Client: The target is a DNA alkylation repair protein from the Bacteroidota/Chlorobiota group.

Target sequence: MDIKEQLKDIKTQLRLSMNGAVSQSMREKGLVYKLNFGVEIPRIKMIAEGYEKNHDLAQALWKEDIRECKIMAAMLQPVDTFYPEIADIWVESIRNIEIAELTCMNLFQHLPYAPAKSFHWMADEQEYVQTCGFLTAARLLMKKGDMTERASGELLDQALCAVHSESYHVRNAALLAIRKYMQHNEEHAFRVCRMVEGMADSTVEAEQMLYNMVKEEVENK

Starting binder: MSDDDEARLRQIAEMQRYLAELTRRGRYTFVELYRAVRREFPDADSDVAYKAAIQWVDANGDRTGR

The two are predicted to dock like this:
Amino acid sequence: MDIKEQLKDIKTQLRLSMNGAVSQSMREKGLVYKLNFGVEIPRIKMIAEGYEKNHDLAQALWKEDIRECKIMAAMLQPVDTFYPEIADIWVESIRNIEIAELTCMNLFQHLPYAPAKSFHWMADEQEYVQTCGFLTAARLLMKKGDMTERASGELLDQALCAVHSESYHVRNAALLAIRKYMQHNEEHAFRVCRMVEGMADSTVEAEQMLYNMVKEEVENK
Amino acid sequence: MSDDDEARLRQIAEMQRYLAELTRRGRYTFVELYRAVRREFPDADSDVAYKAAIQWVDANGDRTGR
């Protein structure tokens, strides 16, 4: 079955699984898509399992302005054919938080160059590029591995700036990255505790939120 | 040194000259400097722009964020 036939087959299965109530609920919550079939994630995953991972198929799916196609694109993209330049193109086309989260979960965290890209992306001025930078870093921090002193410093410095962002998504992703940094090991948790010691009585909302998150994380051990 | 390596070094030097001029008039964080390089050199690899900005901050200091 060629790529065009596979794409038509996927769209047919998505239409047969559509749920208008679910897609309406997403619109009411502010998730914006040109087309949204309202297919739930477990069903999207089941449909994706019927196809081999393939760059040409994943690229064709990503080009579709359809929620479920973009979600499937990240599921079906092989890591070894996803070059850094392609990752930049995909991340720059992301327009909502759901695609940002699912693409980081299903694809970006698995890239061998993800550590470097996460730092470049979290410094980017574009809302969802910056969000994906922090979300990818958070995913990487959930894994085992050493982190250099320089990498720790860069992450914390960028996240401390980003918790003041005008973007709710950037602020939340930065807070999540700090939380995962703390969970990575005890040295990291101690470093963050020291970083926020002076924020306990701050009148700045971002510092209050950060301090409260850190306190909660320490108490939950 | 390869022609590609020489081109990257020239590009970094050009970015750092731009940062020198930019920072004559104001104080900026690392992220602000990186974003300024990206806007001034939009065809450059993000890795090159990131390297130029981080090397600038390492040599010249960060005013508010680093």
């Amino acid at each position: 079955m060629d790529i065009k036939e596979q794409l038509k087959d996927i769209k047919t299965q998505l239409r047969l699984s559509m749920n208008g109530a679910v897609s309406q609920s997403m619109r009411e919550k502010g998730l914006v898509y040109k087309l949204n079939f309202g297919v739930e994630i477990p069903r999207i995953k089941m449909i994706a399992e019927g196809y081999e991972k393939n760059h040409d198929l994943a690229q064709a799916l990503w080009k579709e302005d359809i929620r479920e196609c973009k979600i499937m694109a990240a599921m079906l993209q092989p890591v070894d054919t996803f070059y850094p330049e392609i990752a930049d193109i995909w991340v720059e086309s992301i327009r909502n938080i759901e695609i940002a989260e699912l693409t980081c979960m299903n694809l970006f965290q698995h890239l061998p160059y993800a550590p470097a890209k996460s730092f470049h992306w979290m410094a980017d001025e574009q809302e969802y590029v910056q969000t994906c930078g922090f979300l990818t870093a958070a995913r990487l921090l959930m894994k085992k591995g050493d982190m250099t002193e320089r990498a720790s410093g860069e992450l914390l410095d960028q996240a401390l700036c980003a918790v003041h962002s005008e973007s709710y998504h950037v602020r939340n992703a930065a807070l999540l990255a700090i939380r995962k940094y703390m969970q990575h090991n005890e040295e990291h948790a101690f470093r963050v505790c020291r970083m926020v010691e002076g924020m306990a009585d701050s009148t700045v909302e971002a510092e209050q939120m950060l301090y409260n998150m850190v306190k909660e994380e320490v108490e939950n051990k | 040194m390869s022609d590609d390596d020489e081109a990257r070094l020239r590009q970094i030097a050009e970015m750092q000259r731009y940062l020198a001029e930019l920072t004559r008039r104001g104080r900026y964080t690392f992220v602000e400097l990186y974003r300024a390089v990206r806007r001034e050199f939009p065809d450059a690899d993000s890795d090159v722009a990131y390297k130029a900005a981080i090397q600038w901050v390492d040599a010249n200091g960060d005013r508010t964020g680093r």

Consultant: All structures and outcomes here are computed, not measured in an experiment.

Client: The binder's Arg38, on helix 2, forms a salt bridge with target Asp124. Is the R38F version a better binder than the start?

Consultant: No, it's predicted to be far poorer, with no reliable placement on the target. Phenylalanine cannot pair with a carboxylate, so the lost bridge is the likely cause.

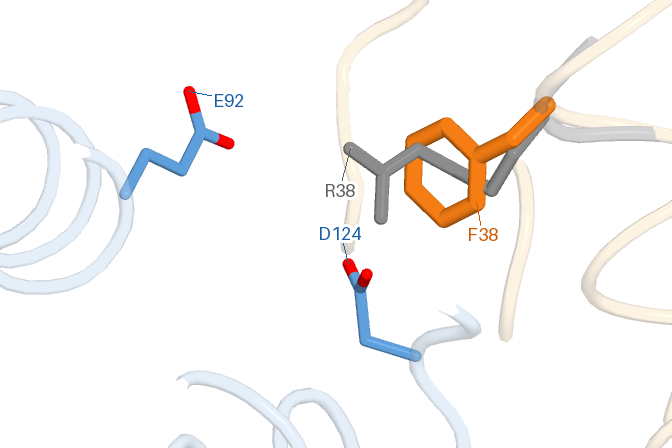
R38F laid onto the earlier pose, with the old side chain gray, the new one orange, and target Glu92 and Asp124 blue. Here and below, any dashes link polar atoms that lie close in one sampled model; the text goes by what most predictions agree on, which may be fewer bonds.

Client: Binder Arg35 hydrogen-bonds to the target's Gln130 and the backbone of Ala123 and Asp124, and rests against Glu125. Binder Arg66 pairs with target Asp157, near Arg150. If we swap in R35Q+R66K, does the binder hold on any differently?

Consultant: Yes, its predicted hold falls sharply, and no clear pose emerges. Lysine keeps its position's charge, so I suspect the shorter, neutral glutamine, but the edits aren't separated.

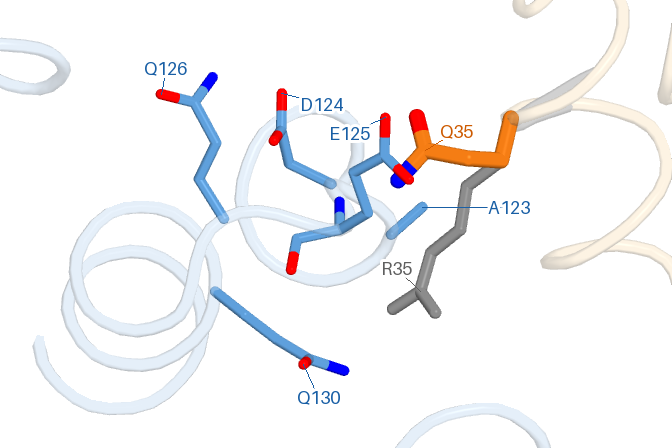
R35Q laid onto the earlier pose, by target Ala123, Asp124, Glu125 and Gln130.

Client: Binder Tyr34 lies against target Ala123, while binder Arg66 bridges to target Asp157. Tighter or looser binding after Y34R+R66D?

Consultant: Much looser, by prediction, without a dependable pose. Losing the aromatic packing could hurt, as could putting an acid near target Asp157.

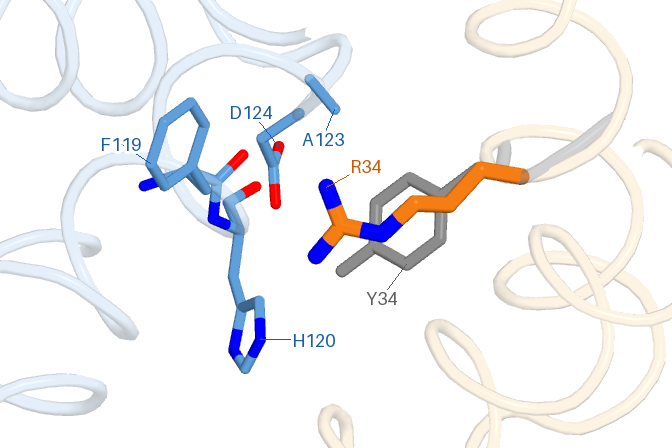
Y34R laid onto the earlier pose, by target Phe119, His120, Ala123 and Asp124.

Client: The binder's Gly26, in a loop, and Leu33, on helix 2, make no consistent target contact. Would G26E+L33A hurt its grip?

Consultant: Yes, modelled binding weakens greatly, and the placement becomes uncertain. Contacts don't explain this; perhaps the fold needs glycine's flexibility or leucine's bulk.

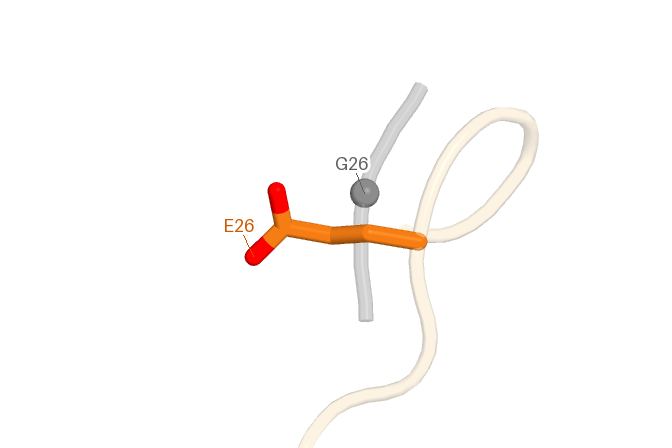
G26E laid onto the earlier pose, with no target residue close enough to draw.

Client: Binder Val31 nestles against target Ala123 and Gln158, and binder Asp58 pairs with target Arg150. Assume V31A+D58P is introduced. Is binding predicted to drop?

Consultant: Yes, it's predicted to drop. The binder sits differently, with Ala31 grazing target Glu186 and Val218, and Pro58 grazing target Arg194. Alanine offers less packing, while proline removes the charge and may distort helix 3; either could be responsible.

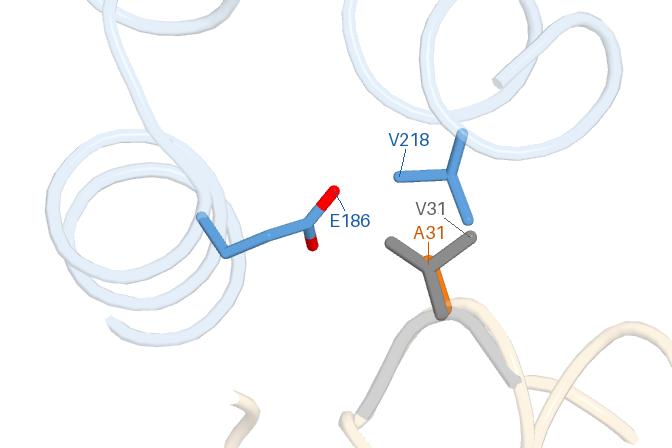
V31A with the old binder laid onto the new pose, by target Glu186 and Val218.

Client: Asp62, in the binder's tail, has no lasting target contact. What happens to binding if we go with D62S?

Consultant: It's predicted to improve, making this variant the running best. Ser62 has no regular partner either, but the binder's Thr29, Phe30 and Ile54 now meet target Cys161, Gln158 and Glu154, respectively. The effect looks indirect: shedding a negative charge may suit this acidic surface.

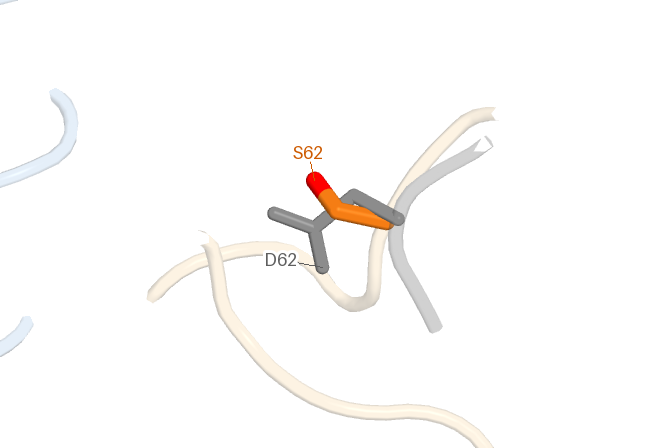
D62S, with no target residue near enough to show.

Client: Binder Ile54 leans on target Glu154, and binder Gly65 skims target Asp157, Leu160 and Cys161. Is the I54R+G65A version better than the running best?

Consultant: No, they're predicted to be on par, so neither edit is kept. Arg54 forms salt bridges with target Glu154 and Asp157, and Ala65 sits against target Leu160 and Cys161. Arg54 also presses against target Arg150, whose like charge may offset those gains.

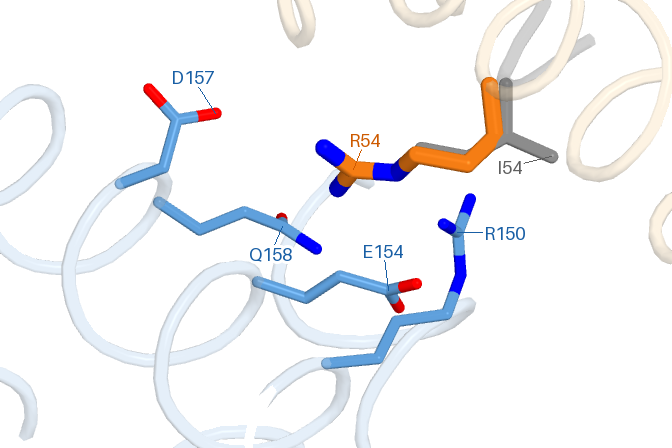
I54R among target Arg150, Glu154, Asp157 and Gln158.

Client: Binder Val31 contacts target Ala123 and Gln158, and binder Arg35 bonds to the target's backbone and Gln130. With V31W+R35N swapped in, does the hold change?

Consultant: Yes, the predicted hold is far weaker, with no convincing pose. Tryptophan may be too large for valine's space, and asparagine too short to reach arginine's partners.

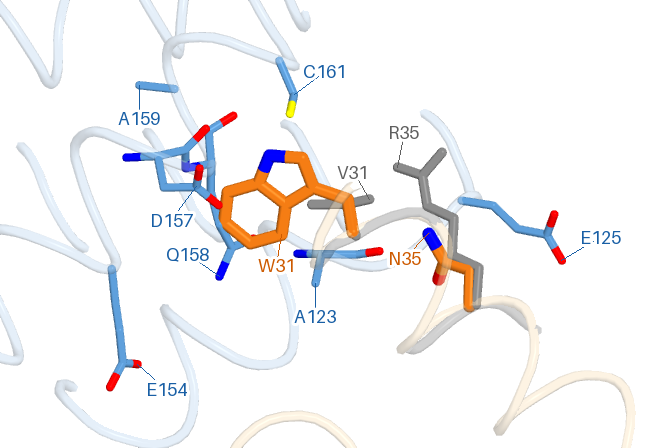
V31W+R35N laid onto the earlier pose, by target Ala123, Glu125, Gln158 and Cys161.

Client: Tyr50, on binder helix 3, packs against the target's Phe119 and His120 and hydrogen-bonds to its Glu154 and Gln158. Tighter or looser after Y50Q?

Consultant: Far looser in the prediction, which finds no trustworthy placement. Glutamine can hydrogen-bond, but probably cannot replace a ring that both packs and holds a hydroxyl within reach of two partners.

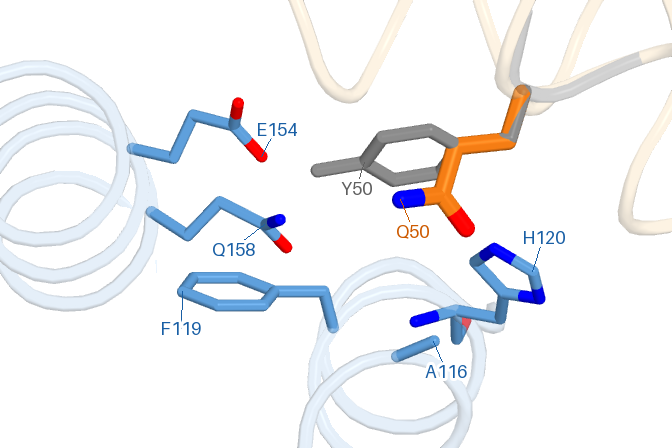
Y50Q laid onto the earlier pose, by target Phe119, His120, Glu154 and Gln158.

Client: In the running best, Ile54 touches target Glu154, and Arg66 has no stable partner. Would I54R+R66Y hurt the grip?

Consultant: No, it's expected to improve it, and both edits carry forward. Arg54 bridges to target Glu154, still beside Arg150. Tyr66 settles on target Leu160 and Met195, and the binder's Gly65 backbone bonds to target Asp157. Since the earlier I54R variant stays level, tyrosine's hydrophobic packing is a plausible explanation, though this pair doesn't isolate it.

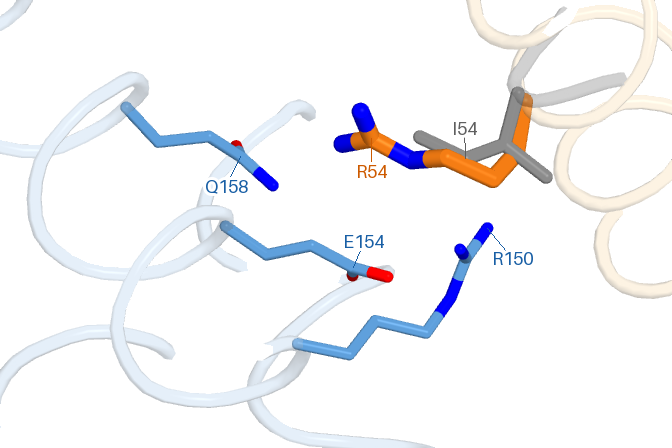
I54R beside target Arg150, Glu154 and Gln158.

Client: Binder Thr29, in a loop, rests on target Cys161; binder Ser46, on helix 3, only brushes target Asp88 and Lys117. Assuming T29A+S46K, is binding predicted to drop?

Consultant: No, it's predicted to rise greatly, and this becomes the running best. Lys46 forms a salt bridge with target Glu92, while Ala29 hardly reaches target Asp157 and Cys161. Binder Val31 trades target Gln158 for Cys161, and binder Ser62 and Thr64 replace Gly65 in bonding to target Asp157. Both the new charge pair and the room left by alanine may contribute.

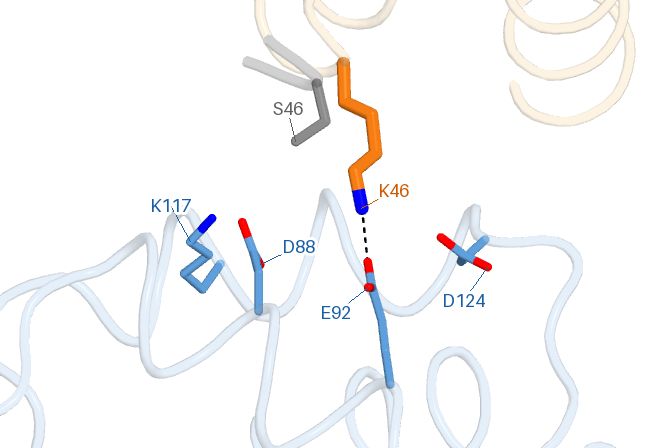
S46K with target Asp88, Glu92, Lys117 and Asp124.

Client: Binder Arg35 bonds to target Ala123, Asp124 and Gln130, and binder Arg39 pairs with target Glu125. What happens with R35Y+R39K?

Consultant: Computed binding gets much weaker, leaving the pose unresolved. Lysine could still pair with an acid, whereas tyrosine is unlikely to reproduce arginine's several hydrogen bonds, though either edit may matter.

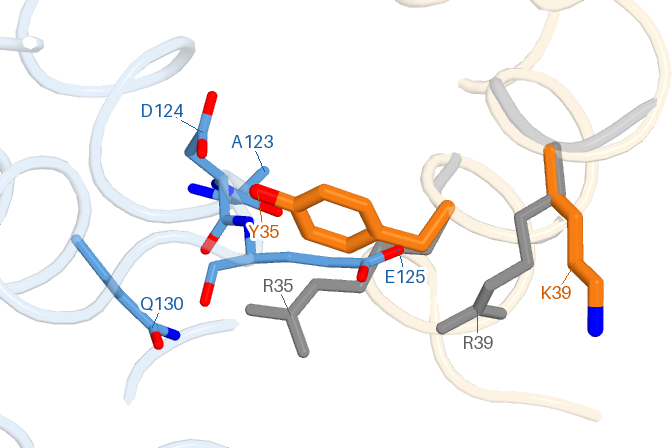
R35Y+R39K laid onto the earlier pose, by target Ala123, Asp124, Glu125 and Gln130.

Client: Binder Tyr66 now lies against target Gly153, Leu156, Asp157, Leu160, Arg191 and Met195. Is the Y66R version better than the running best?

Consultant: No, it's a poorer binder by prediction. Arg66 finds no steady partner, and binder Ser62 and Thr64 lose their bonds to target Asp157, although binder Val31 regains target Gln158. This lone edit suggests that the ring anchors the tail.

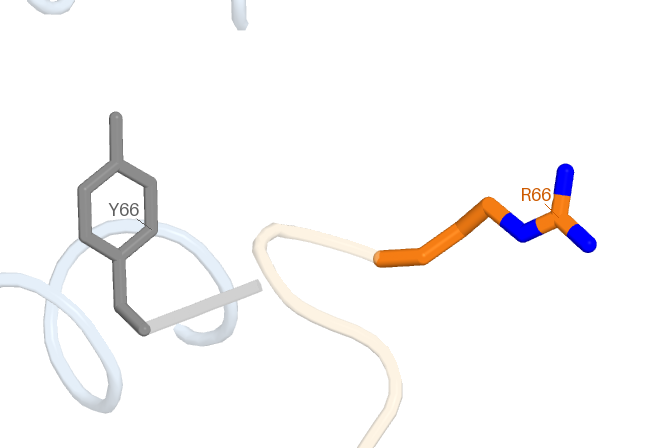
Y66R with the old binder laid onto the new pose and no target residue close enough to draw.

Client: Binder Thr64 bonds to target Asp157 and touches Leu160, beside the patch under binder Tyr66. If we swap in T64S+Y66R, does it hold on differently?

Consultant: Yes, it's predicted to hold less well. Ser64 only brushes target Asp157, Arg66 skims target Leu160, Met195 and Glu207, and binder Ser62 loses its hydrogen bond. Removing the ring could account for this, so serine's own effect is unclear.

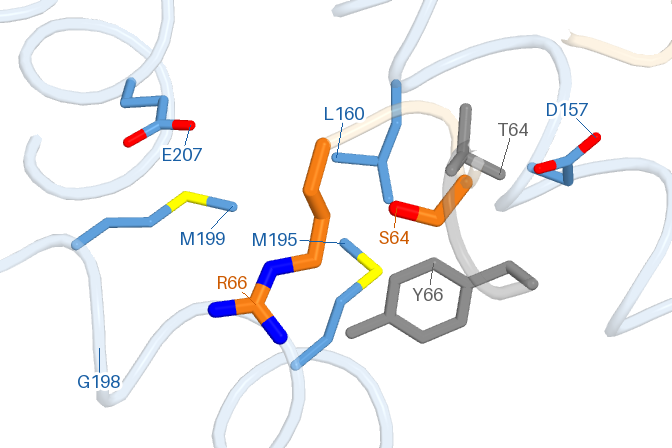
T64S+Y66R with the old binder laid onto the new pose, by target Asp157, Leu160, Met195 and Glu207.

Client: Binder Lys46 pairs with target Glu92. Tighter or looser after K46N?

Consultant: Looser, as modelled. Asn46 scarcely reaches target Asp88 and Glu92. Binder Asp47 loses its bond to target His120, and the tail loses some contact with target Asp157. Lysine's charge and reach both seem useful here.

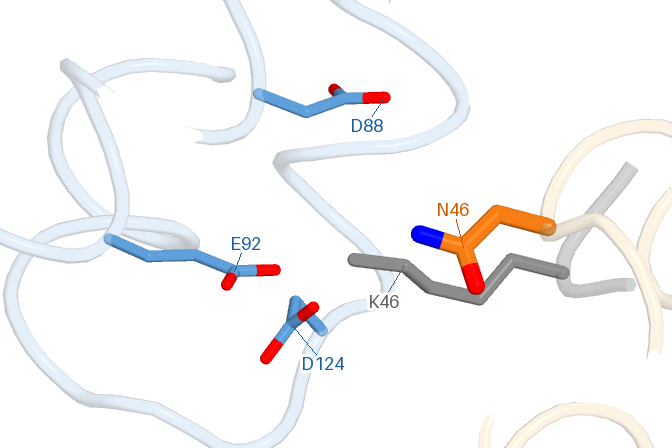
K46N near target Asp88, Glu92 and Asp124.

Client: Which design is best overall?

Consultant: The one carrying T29A+S46K+I54R+D62S+R66Y, predicted to bind far better than the start, with a confidently modelled interface.

Its sequence: MSDDDEARLRQIAEMQRYLAELTRRGRYAFVELYRAVRREFPDADKDVAYKAARQWVDANGSRTGY

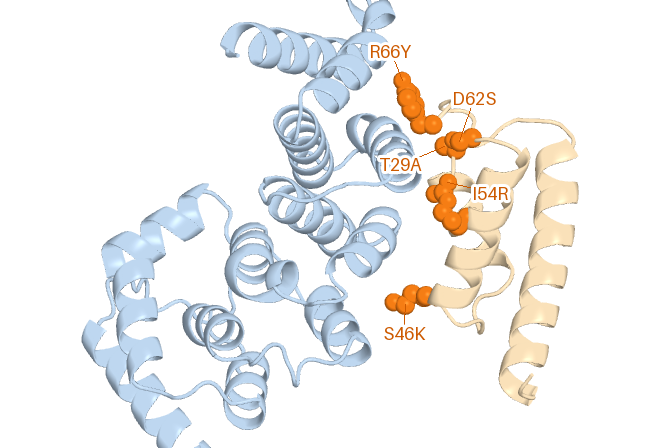
The whole final complex, with the target pale blue, the binder pale orange, and side chains that differ from the start as orange spheres.

Client: What does this target want from a binder?

Consultant: The predictions favor long, positive side chains facing its acids: binder Lys46 at target Glu92, and binder Arg39 at target Glu125. Binder Arg54 pairs with target Glu154, though its own benefit is unproven, and binder Asp58 complements target Arg150.

They also favor two binder tyrosines: Tyr50 against target Phe119 and His120, and Tyr66 on the patch around target Leu160 and Met195. Small hydroxyl residues at binder positions 62 and 64 bond to target Asp157, while the binder's Phe30, Val31 and Tyr34 supply packing and Arg35 grips the target's backbone.

Avoid removing either anchoring tyrosine or Lys46, or restoring aspartate at 62. Every variant replacing Arg35 fares far worse, though always with a second edit. Phenylalanine at 38 is also disfavored, even though Arg38's salt bridge is absent from the final interface. More tentatively, avoid bulk at 31, proline in helix 3, and edits to binder Gly26 and Leu33, which may support the fold.